# Side-chain changes in a nanobody against a bacterial M15A peptidase domain

The starting design is a 116-residue nanobody modelled against a bacterial protein containing a peptidase M15A C-terminal domain. The structures and binding outcomes described here are all computed predictions, not experimental measurements. Residues are numbered sequentially along each chain, not by an antibody scheme.

Target: MPKRRITEHFTMDELVFSQTALRLGIDNTPTAETQRNLVLLARFLEDVRALLGDSPLVISSGYRSPALNQRIGGSLNSAHMSGLAADFTVPAAGTVLQVCRVIERSGLGFEQLIHEFGGWVHLAIPPAGRAASRRVNSIFAGTGYMAGIRPKPTPIE

Starting nanobody: EVQLVESGGGLVQAGGSLRLSCAASGSTDGIVIMGWYRQAPGKQRVVVASIFFNGVTEYSNSVKGRFTISRDNAKNTVYLQMNSLKPEDTAVYYCWLALENRKQYWGQGTQVTVSS

Modelled complex:
């Protein structure tokens, strides 16, 4: 079955795939409005891909249906539920820290950028017609949210 | 709420091996990382190893090549195989995990003591 492409390098399938939803038998089908947001997200991720030397993004989480989000205890305000956020890595472009720093130092109009646990990038875009906030945080084991892109804590060795 | 139960700690001679286990129970939907941290007396708690839901592993430099982290997704259990143990590996070992919603949980710890 051919994959449904929504931009040059991104498919709807990869943006709505959820291993948790699959494991739990939860329907993760986006609404028409959310699909329109996922197209905007895919276009933004094309810019991110280009920024990172045309390196492939490996998406681990994009859209989360209300049912999925509730099951995992997510916020009612989650940009993932609106189809406006993705979690990813870019192995060919570097570590998660390096990728976050390149995105932070760019002029890209993201809403939120988070370095999560040293394991992936969380990137959100603003809704159509809204100004980007460019909020930047990090979170690690044993911490709350920290301002800025921070390296994973490497305590005394 | 998530509960973490560690087991497998104990006393071992240098050069020996131990296998730690940590089982997660409760609201375990959406686990994205599990891992092990350790705290030696008078020191900060530091990362030992992590395993991400996609199978990627990370190790601190002091344990690379000696320790192996693995998980059984069906049992929500993470393991730490510790080989070639050294006295400096003596610490309380804590199991840790994070969920997709970024909530984090810690176990109560298990003592590992490596005698010279």
């Amino acid at each position: 079955m051919p994959k449904r492409r929504i931009t040059e390098h991104f498919t709807m399938d990869e943006l709505v795939f959820s291993q948790t939803a699959l494991r739990l038998g939860i329907d993760n089908t986006p609404t028409a409005e959310t699909q329109r947001n996922l197209v905007l997200l895919a276009r933004f991720l094309e810019d991110v891909r280009a920024l990172l030397g045309d390196s492939p993004l490996v998406i681990s989480s994009g859209y989360r249906s209300p049912a999925l989000n509730q099951r995992i205890g997510g916020s009612l305000n989650s940009a993932h539920m609106s189809g406006l956020a993705a979690d990813f890595t870019v192995p060919a472009a570097g570590t998660v820290l390096q990728v976050c720093r390149v995105i932070e130092r760019s002029g890209l109009g993201f809403e939120q950028l988070i370095h999560e646990f040293g394991g992936w990038v969380h990137l959100a875009i603003p809704p159509a017609g809204r100004a980007a906030s460019r909020r930047v945080n990090s979170i690690f084991a044993g911490t709350g949210y920290m301002a800025g892109i921070r390296p994973k804590p490497t305590p005394i060795e | 709420e998530v509960q973490l139960v560690e087991s497998g700690g104990g006393l071992v001679q240098a050069g020996g091996s131990l296998r730690l286990s940590c089982a997660a129970s409760g609201s375990t939907d959406g686990i994205v990382i599990m891992g092990w941290y350790r705290q030696a007396p008078g020191k900060q708690r530091v990362v030992v190893a992590s395993i991400f839901f996609n199978g990627v592993t990370e190790y601190s430099n002091s344990v690379k090549g000696r320790f192996t982290i693995s998980r059984d997704n069906a049992k929500n259990t993470v393991y730490l195989q510790m080989n070639s143990l050294k006295p400096e590996d003596t610490a309380v070992y804590y199991c840790w995990l994070a969920l997709e919603n970024r909530k984090q949980y810690w176990g109560q710890g298990t003592q590992v003591t490596v005698s010279s």

The nanobody covers a hydrophobic patch formed by the target's Phe117 and Trp120, using Val32 and Ile33 from CDR1, Phe52 from CDR2, and Trp96 and Ala98 from CDR3. Its framework residues Tyr37 and Trp106 rest against target Ala141. Around this patch, binder Asp29, Glu58, Glu100 and Arg102 form salt bridges with target Arg71, Lys152, Arg64 and Glu116, respectively. Binder Asn101 and Gln104 hydrogen-bond to the target's backbone.

Each variant is built on and compared with the baseline, meaning the best design so far.

## D29L/W96H/N101S

This variant ranks far worse than the starting design, which remains the baseline. In the baseline, binder Asp29 pairs with target Arg71, Trp96 lies against target Phe117 and Ala141, and Asn101 hydrogen-bonds to the backbone of target Ile72 and Gly73.

Leucine has no charge, histidine offers less hydrophobic surface than tryptophan, and serine has a shorter reach than asparagine. Any of these could matter, but the variant has no reliable pose in which to check.

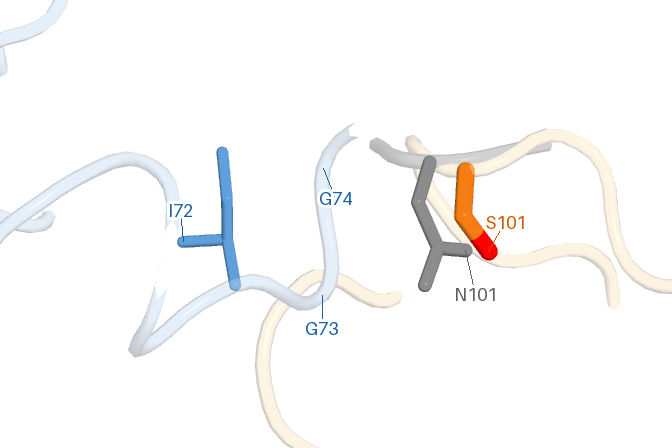
N101S beside target Ile72, Gly73 and Gly74, with the old side chain in gray, the new one in orange and target residues in blue. In every panel, a dashed line is a polar contact in that particular model; a bond that most other predictions lack is treated as absent in the text.

## F52P

F52P is predicted to bind more tightly and becomes the baseline. The CDR2 phenylalanine lies against target Gly119 and Trp120, whereas proline keeps only the Trp120 contact. Nearby, binder Ser50 gains a hydrogen bond to target Lys152, and binder Asn54 settles against target Ser60.

Proline is compact and restricts the backbone, so the benefit may come from how it seats the neighboring residues in this version of the binder.

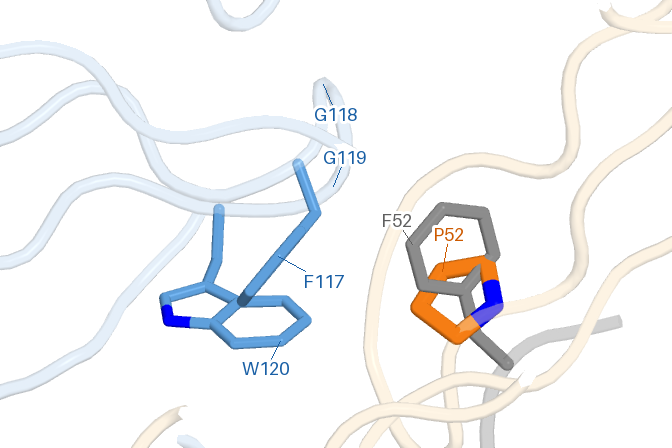
F52P with the target stretch from Phe117 to Trp120.

## D29I/N101G/R102I

The calculation strongly disfavors this combination and finds no dependable binding pose. Baseline Arg102, in CDR3, forms a salt bridge with target Glu116, hydrogen-bonds to His122 and Tyr145, and lies along Phe117.

Isoleucine could supply some packing but none of those polar bonds. The variant also removes binder Asp29's charge and the Asn101 side chain, so the loss cannot be assigned to one position.

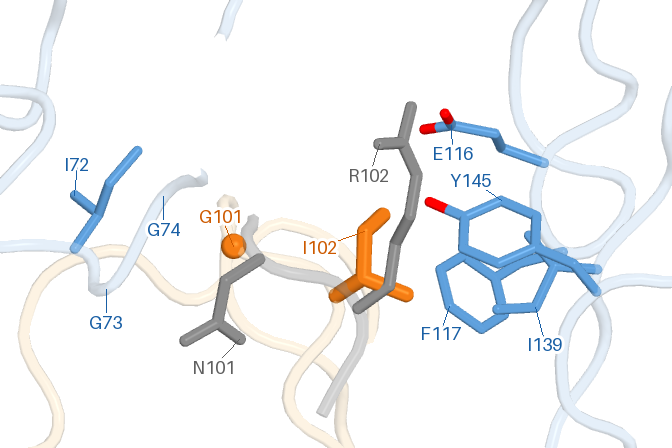
R102I and N101G near target Ile72, Gly73, Glu116, Phe117 and Tyr145.

## V32L/Q104W

Much weaker binding is predicted for this pair, with no trustworthy pose. In the baseline, binder Val32 touches target Trp120. Binder Gln104 fits against target Phe117 and Ala141 while hydrogen-bonding to the backbone of Phe140, Gly142 and Thr143.

A glutamine amide both donates and accepts hydrogen bonds, which suits an exposed loop backbone. Tryptophan is bulkier and its side chain can only donate, making it a plausible culprit, though it is not tested alone.

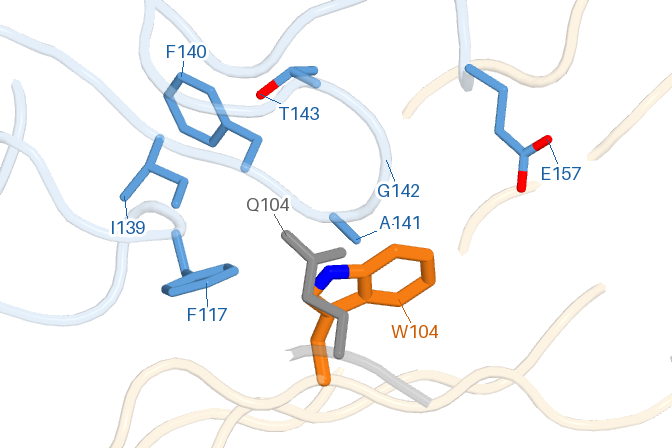
Q104W beside target Phe117 and the stretch from Ile139 to Thr143.

## G30R/A98P

This variant ranks far below the baseline, and its placement on the target is uncertain. Baseline Gly30 only grazes target Ile72, while Ala98 sits against target Phe117.

Arginine would bring a long, positive side chain close to target Arg23, and proline could distort the base of CDR3. Both explanations remain conjecture.

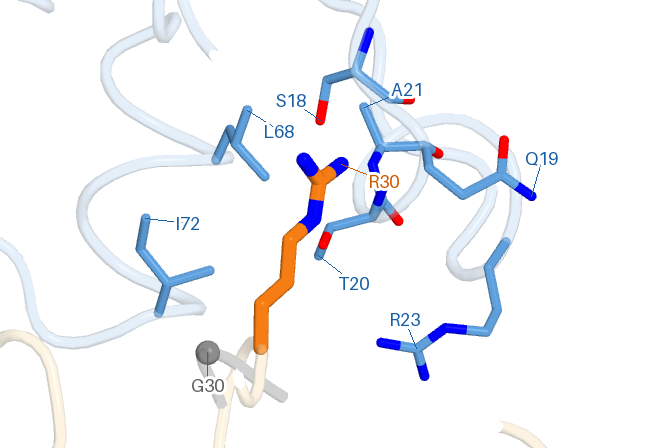
G30R, with the variant laid onto the baseline pose, near target Thr20, Arg23 and Ile72.

## V56I

V56I is predicted to be deleterious. Valine and isoleucine at this CDR2 position both just brush target Gly119, so the extra carbon adds no real packing. The contacts do not explain the decline.

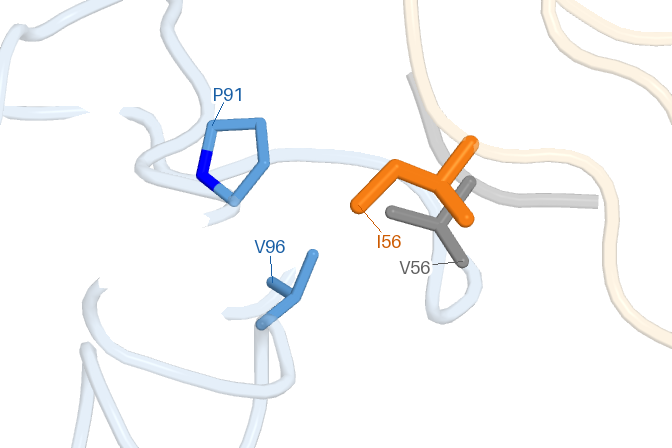
V56I shown with target Pro91 and Val96.

## V32L

On its own, V32L is predicted to bind more weakly. Leucine keeps valine's contact with target Trp120, but things shift in CDR3. Binder Arg102 loses its hydrogen bonds to target His122 and Tyr145, stops packing against Tyr145, and approaches the like-charged target Arg64.

The longer side chain may alter how the binder sits in this context. The decline is smaller than with V32L/Q104W, which suggests that Q104W adds a cost of its own.

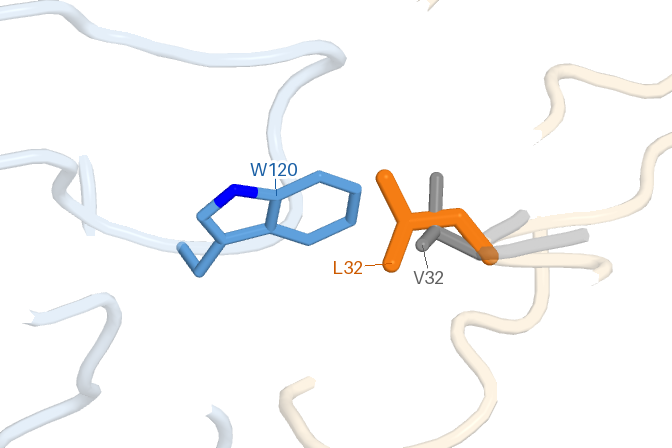
V32L against target Trp120.

## I33L

The calculation disfavors I33L. Binder Ile33 spans target Phe117 and Trp120, whereas leucine reaches only Phe117. The CDR2 contacts from Ser50 to target Lys152 and from Asn54 to target Ser60 also disappear.

These side chains are isomers, so shape is the likely issue. Isoleucine branches closer to the backbone and appears to fit the two aromatic rings better.

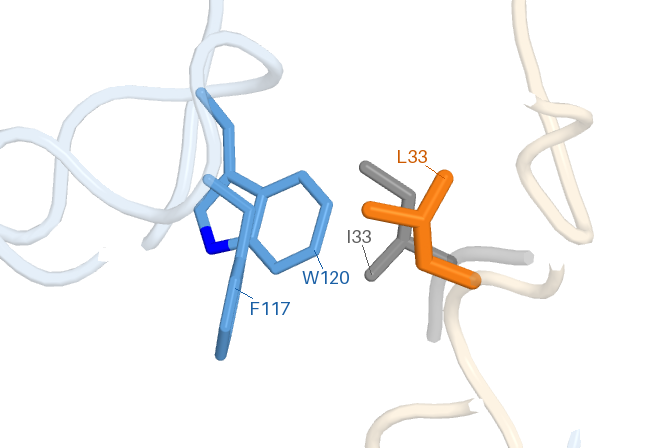
I33L with target Phe117 and Trp120.

## D29L/P52L

Together these changes are predicted to be strongly deleterious, and no convincing pose emerges. Baseline Asp29 contacts target Arg23 and Leu24 and forms its salt bridge with Arg71, while Pro52 touches target Trp120.

Leucine at 29 gives up the charge pairing, and leucine at 52 changes both the bulk and the flexibility of CDR2. Their effects cannot be separated here.

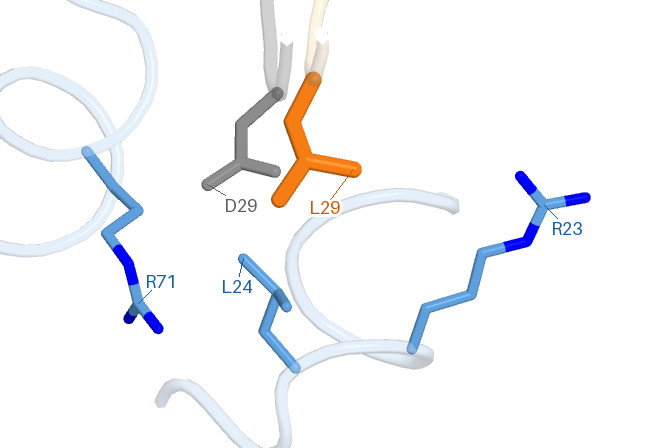
D29L near target Arg23, Leu24 and Arg71.

## V32L/A98V

This pair is predicted to bind more tightly and becomes the baseline, carrying Pro52 along. Binder Leu32 still contacts target Trp120, and Val98 takes over alanine's contact with target Phe117. Binder Arg102 gains a salt bridge with target Asp87, though it also lies near Arg64. The bridge from binder Glu100 to Arg64 is lost, as are the Ser50 and Asn54 contacts.

Since V32L alone ranks worse on the same baseline, A98V makes the difference, at least alongside Leu32. Valine's extra methyl groups may fill the space against Phe117 more fully.

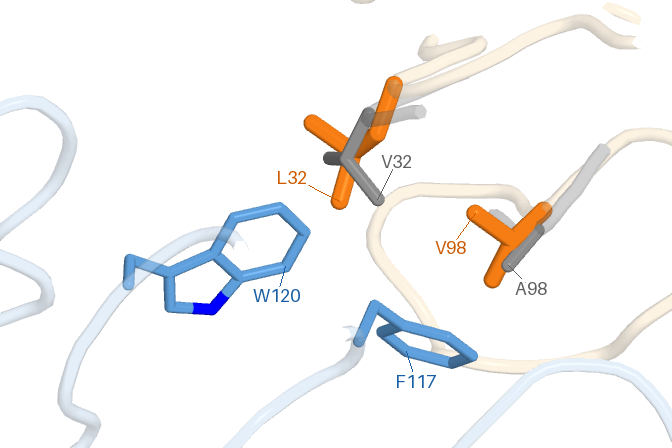
V32L and A98V against target Phe117 and Trp120.

## D29M

D29M ranks worse than the new baseline. Methionine keeps the contact with target Leu24 and adds one with Ile72, but loses the salt bridge to Arg71.

This is the clean test of binder position 29. The added hydrophobic contact apparently does not repay the lost charge pairing, which fits the poor results of the combinations with leucine or isoleucine here.

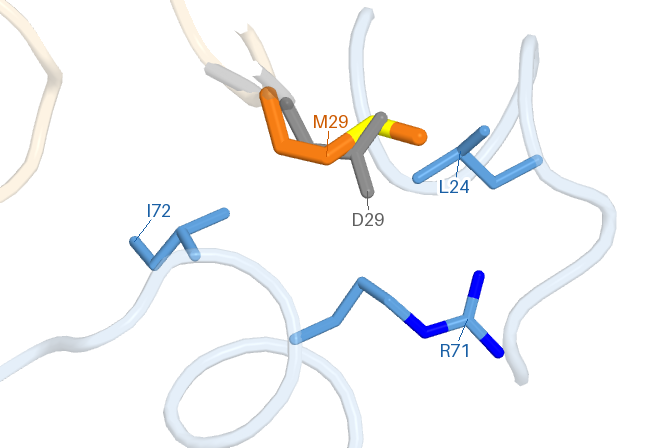
D29M among target Leu24, Arg71 and Ile72.

## D29N/E58K/N101H

The calculation heavily disfavors this variant and cannot place it reliably. Baseline Asp29 and Glu58 pair with target Arg71 and Lys152, and Asn101 bonds to the backbone of target Ile72 and Gly73.

Asparagine neutralizes one acid, lysine reverses the other's charge, and histidine puts a ring where an amide fits. Poorer charge complementarity is a reasonable guess, but no single change is isolated.

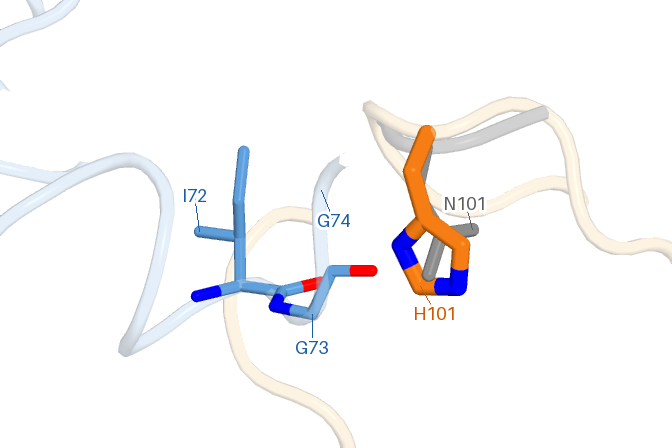
N101H beside target Ile72, Gly73 and Gly74.

## G30K/I33Y/N54A

Weaker binding is predicted for this combination. Like the glycine it replaces, binder Lys30 makes only glancing contacts, including one with the positive target Arg23. Tyr33 keeps isoleucine's contacts with target Phe117 and Trp120 and adds Gly119, while Ala54 drops asparagine's marginal contact with target Gln19.

Elsewhere, binder Ser50 regains its bond to target Lys152 and Asn101 packs against Ile72. However, binder Asp29 leaves target Leu24, and Gln104 loses its bond to the Thr143 backbone. These mixed shifts point to no clear cause.

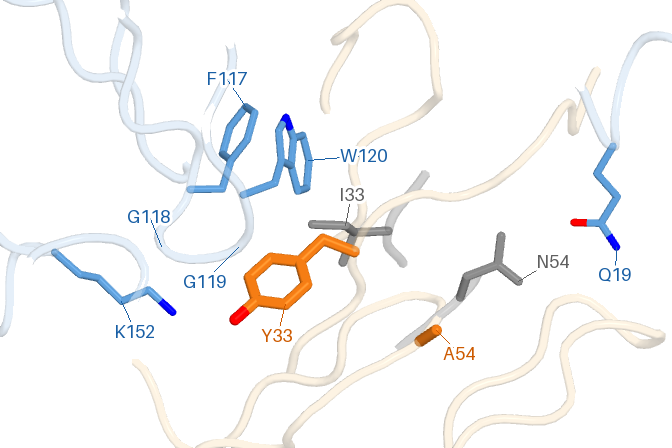
I33Y and N54A with target Gln19, Phe117, Gly119, Trp120 and Lys152.

## G30F/R102D

This variant is predicted to bind much more weakly. Binder Phe30 fills space that glycine leaves open, contacting target Thr20, Leu24, Arg71 and Ile72. At 102, arginine's salt bridges to target Asp87 and Glu116 vanish. Aspartate packs against and hydrogen-bonds to target Tyr145, but sits close to the like-charged Glu116. Binder Ile33 also loses contact with target Phe117.

Reversing the charge in an acidic site is the likeliest problem, although Phe30 could contribute by displacing CDR1.

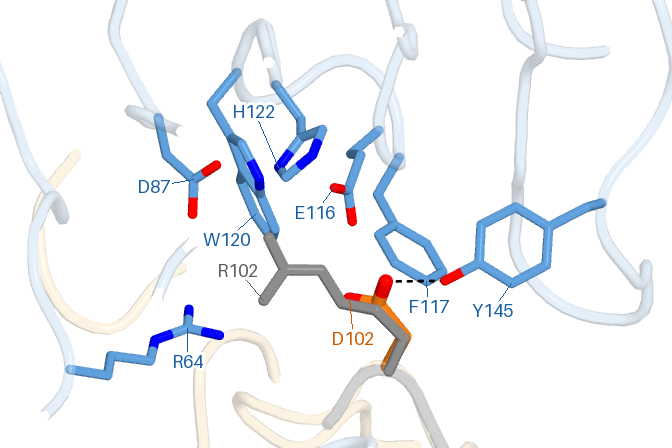
R102D among target Arg64, Asp87, Glu116, His122 and Tyr145.

## E100D/N101Q/R102G

This set of CDR3 changes ranks far worse and yields no credible pose. In the baseline, Glu100 hydrogen-bonds to target Thr20 and lies against Ile72, Asn101 bonds to the target backbone, and Arg102 bridges target Asp87 and Glu116.

The variant shortens the acid, lengthens the amide and removes the arginine side chain. Hydrogen bonds depend on reach, so even the conservative changes may add to the damage.

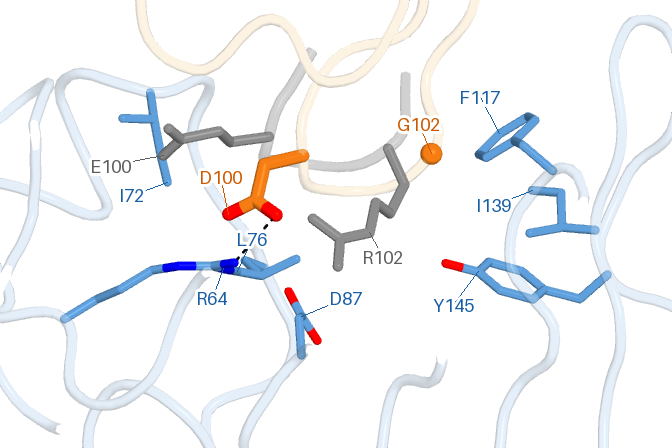
R102G and E100D near target Arg64, Ile72, Asp87, Phe117 and Tyr145.

## G30T/P52F/L99F

The calculation strongly favors this variant, which becomes the baseline. Binder Thr30 hydrogen-bonds to target Thr20 and Arg23, which glycine only skims. Neighboring Thr28 gains hydrogen bonds to target Arg23 and Arg71, while Asp29 gives up its Leu24 contact. A small hydroxyl side chain seems well suited to this polar helical surface.

Binder Pro52 has no steady target contact in the preceding baseline, and the restored phenylalanine again covers target Gly119 and Trp120. Neither leucine nor phenylalanine at 99 steadily touches the target, so any effect there is probably indirect. The gain belongs to the three changes together.

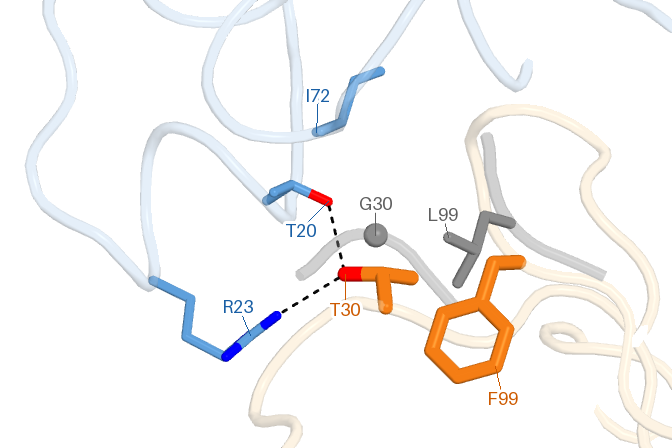
G30T and L99F with target Thr20, Arg23 and Ile72.

## The resulting design and what the target favors

The best design overall carries G30T/V32L/A98V/L99F, with position 52 back at its original phenylalanine. It is predicted to bind much more tightly than the start, and its modelled interface is confident.

Final nanobody: EVQLVESGGGLVQAGGSLRLSCAASGSTDTILIMGWYRQAPGKQRVVVASIFFNGVTEYSNSVKGRFTISRDNAKNTVYLQMNSLKPEDTAVYYCWLVFENRKQYWGQGTQVTVSS

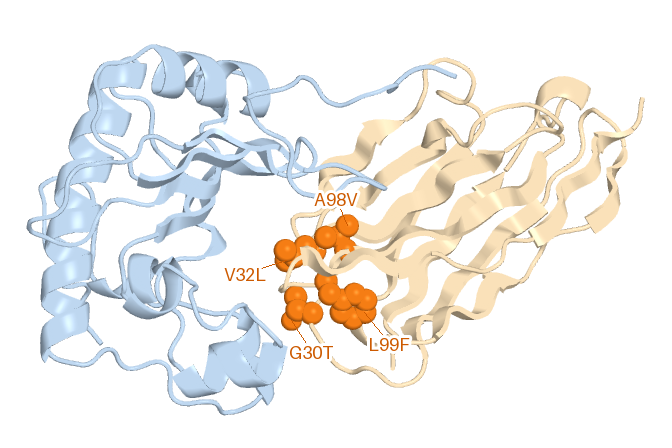
The whole final complex, with the target in pale blue, the binder in pale orange and side chains that differ from the start as orange spheres.

The predictions favor well-fitted hydrophobic side chains over target Phe117 and Trp120. Binder Ile33 spans both, supported by Trp96 and by Leu32 paired with Val98. Position 52 depends on context: proline ranks better in the starting design, while phenylalanine belongs to the best combination.

Around that patch, the favored design matches the target's charges, with binder Asp29 facing Arg71, Glu58 facing Lys152, and Arg102 facing Asp87 and Glu116. It also uses a small polar residue at 30 against target Thr20 and Arg23, keeps Glu100 within reach of Thr20, and retains amides at 101 and 104 for the target's loop backbones. Apart from Asp29, the evidence for these polar positions comes from combined changes and modelled contacts.

The calculations argue against trading the acid at 29 for hydrophobic contact, and against I33L, V56I or V32L alone. Every variant that replaces Asn101 or Arg102, or puts a large side chain at 30, also ranks worse, so those changes are best avoided even though none is tested by itself.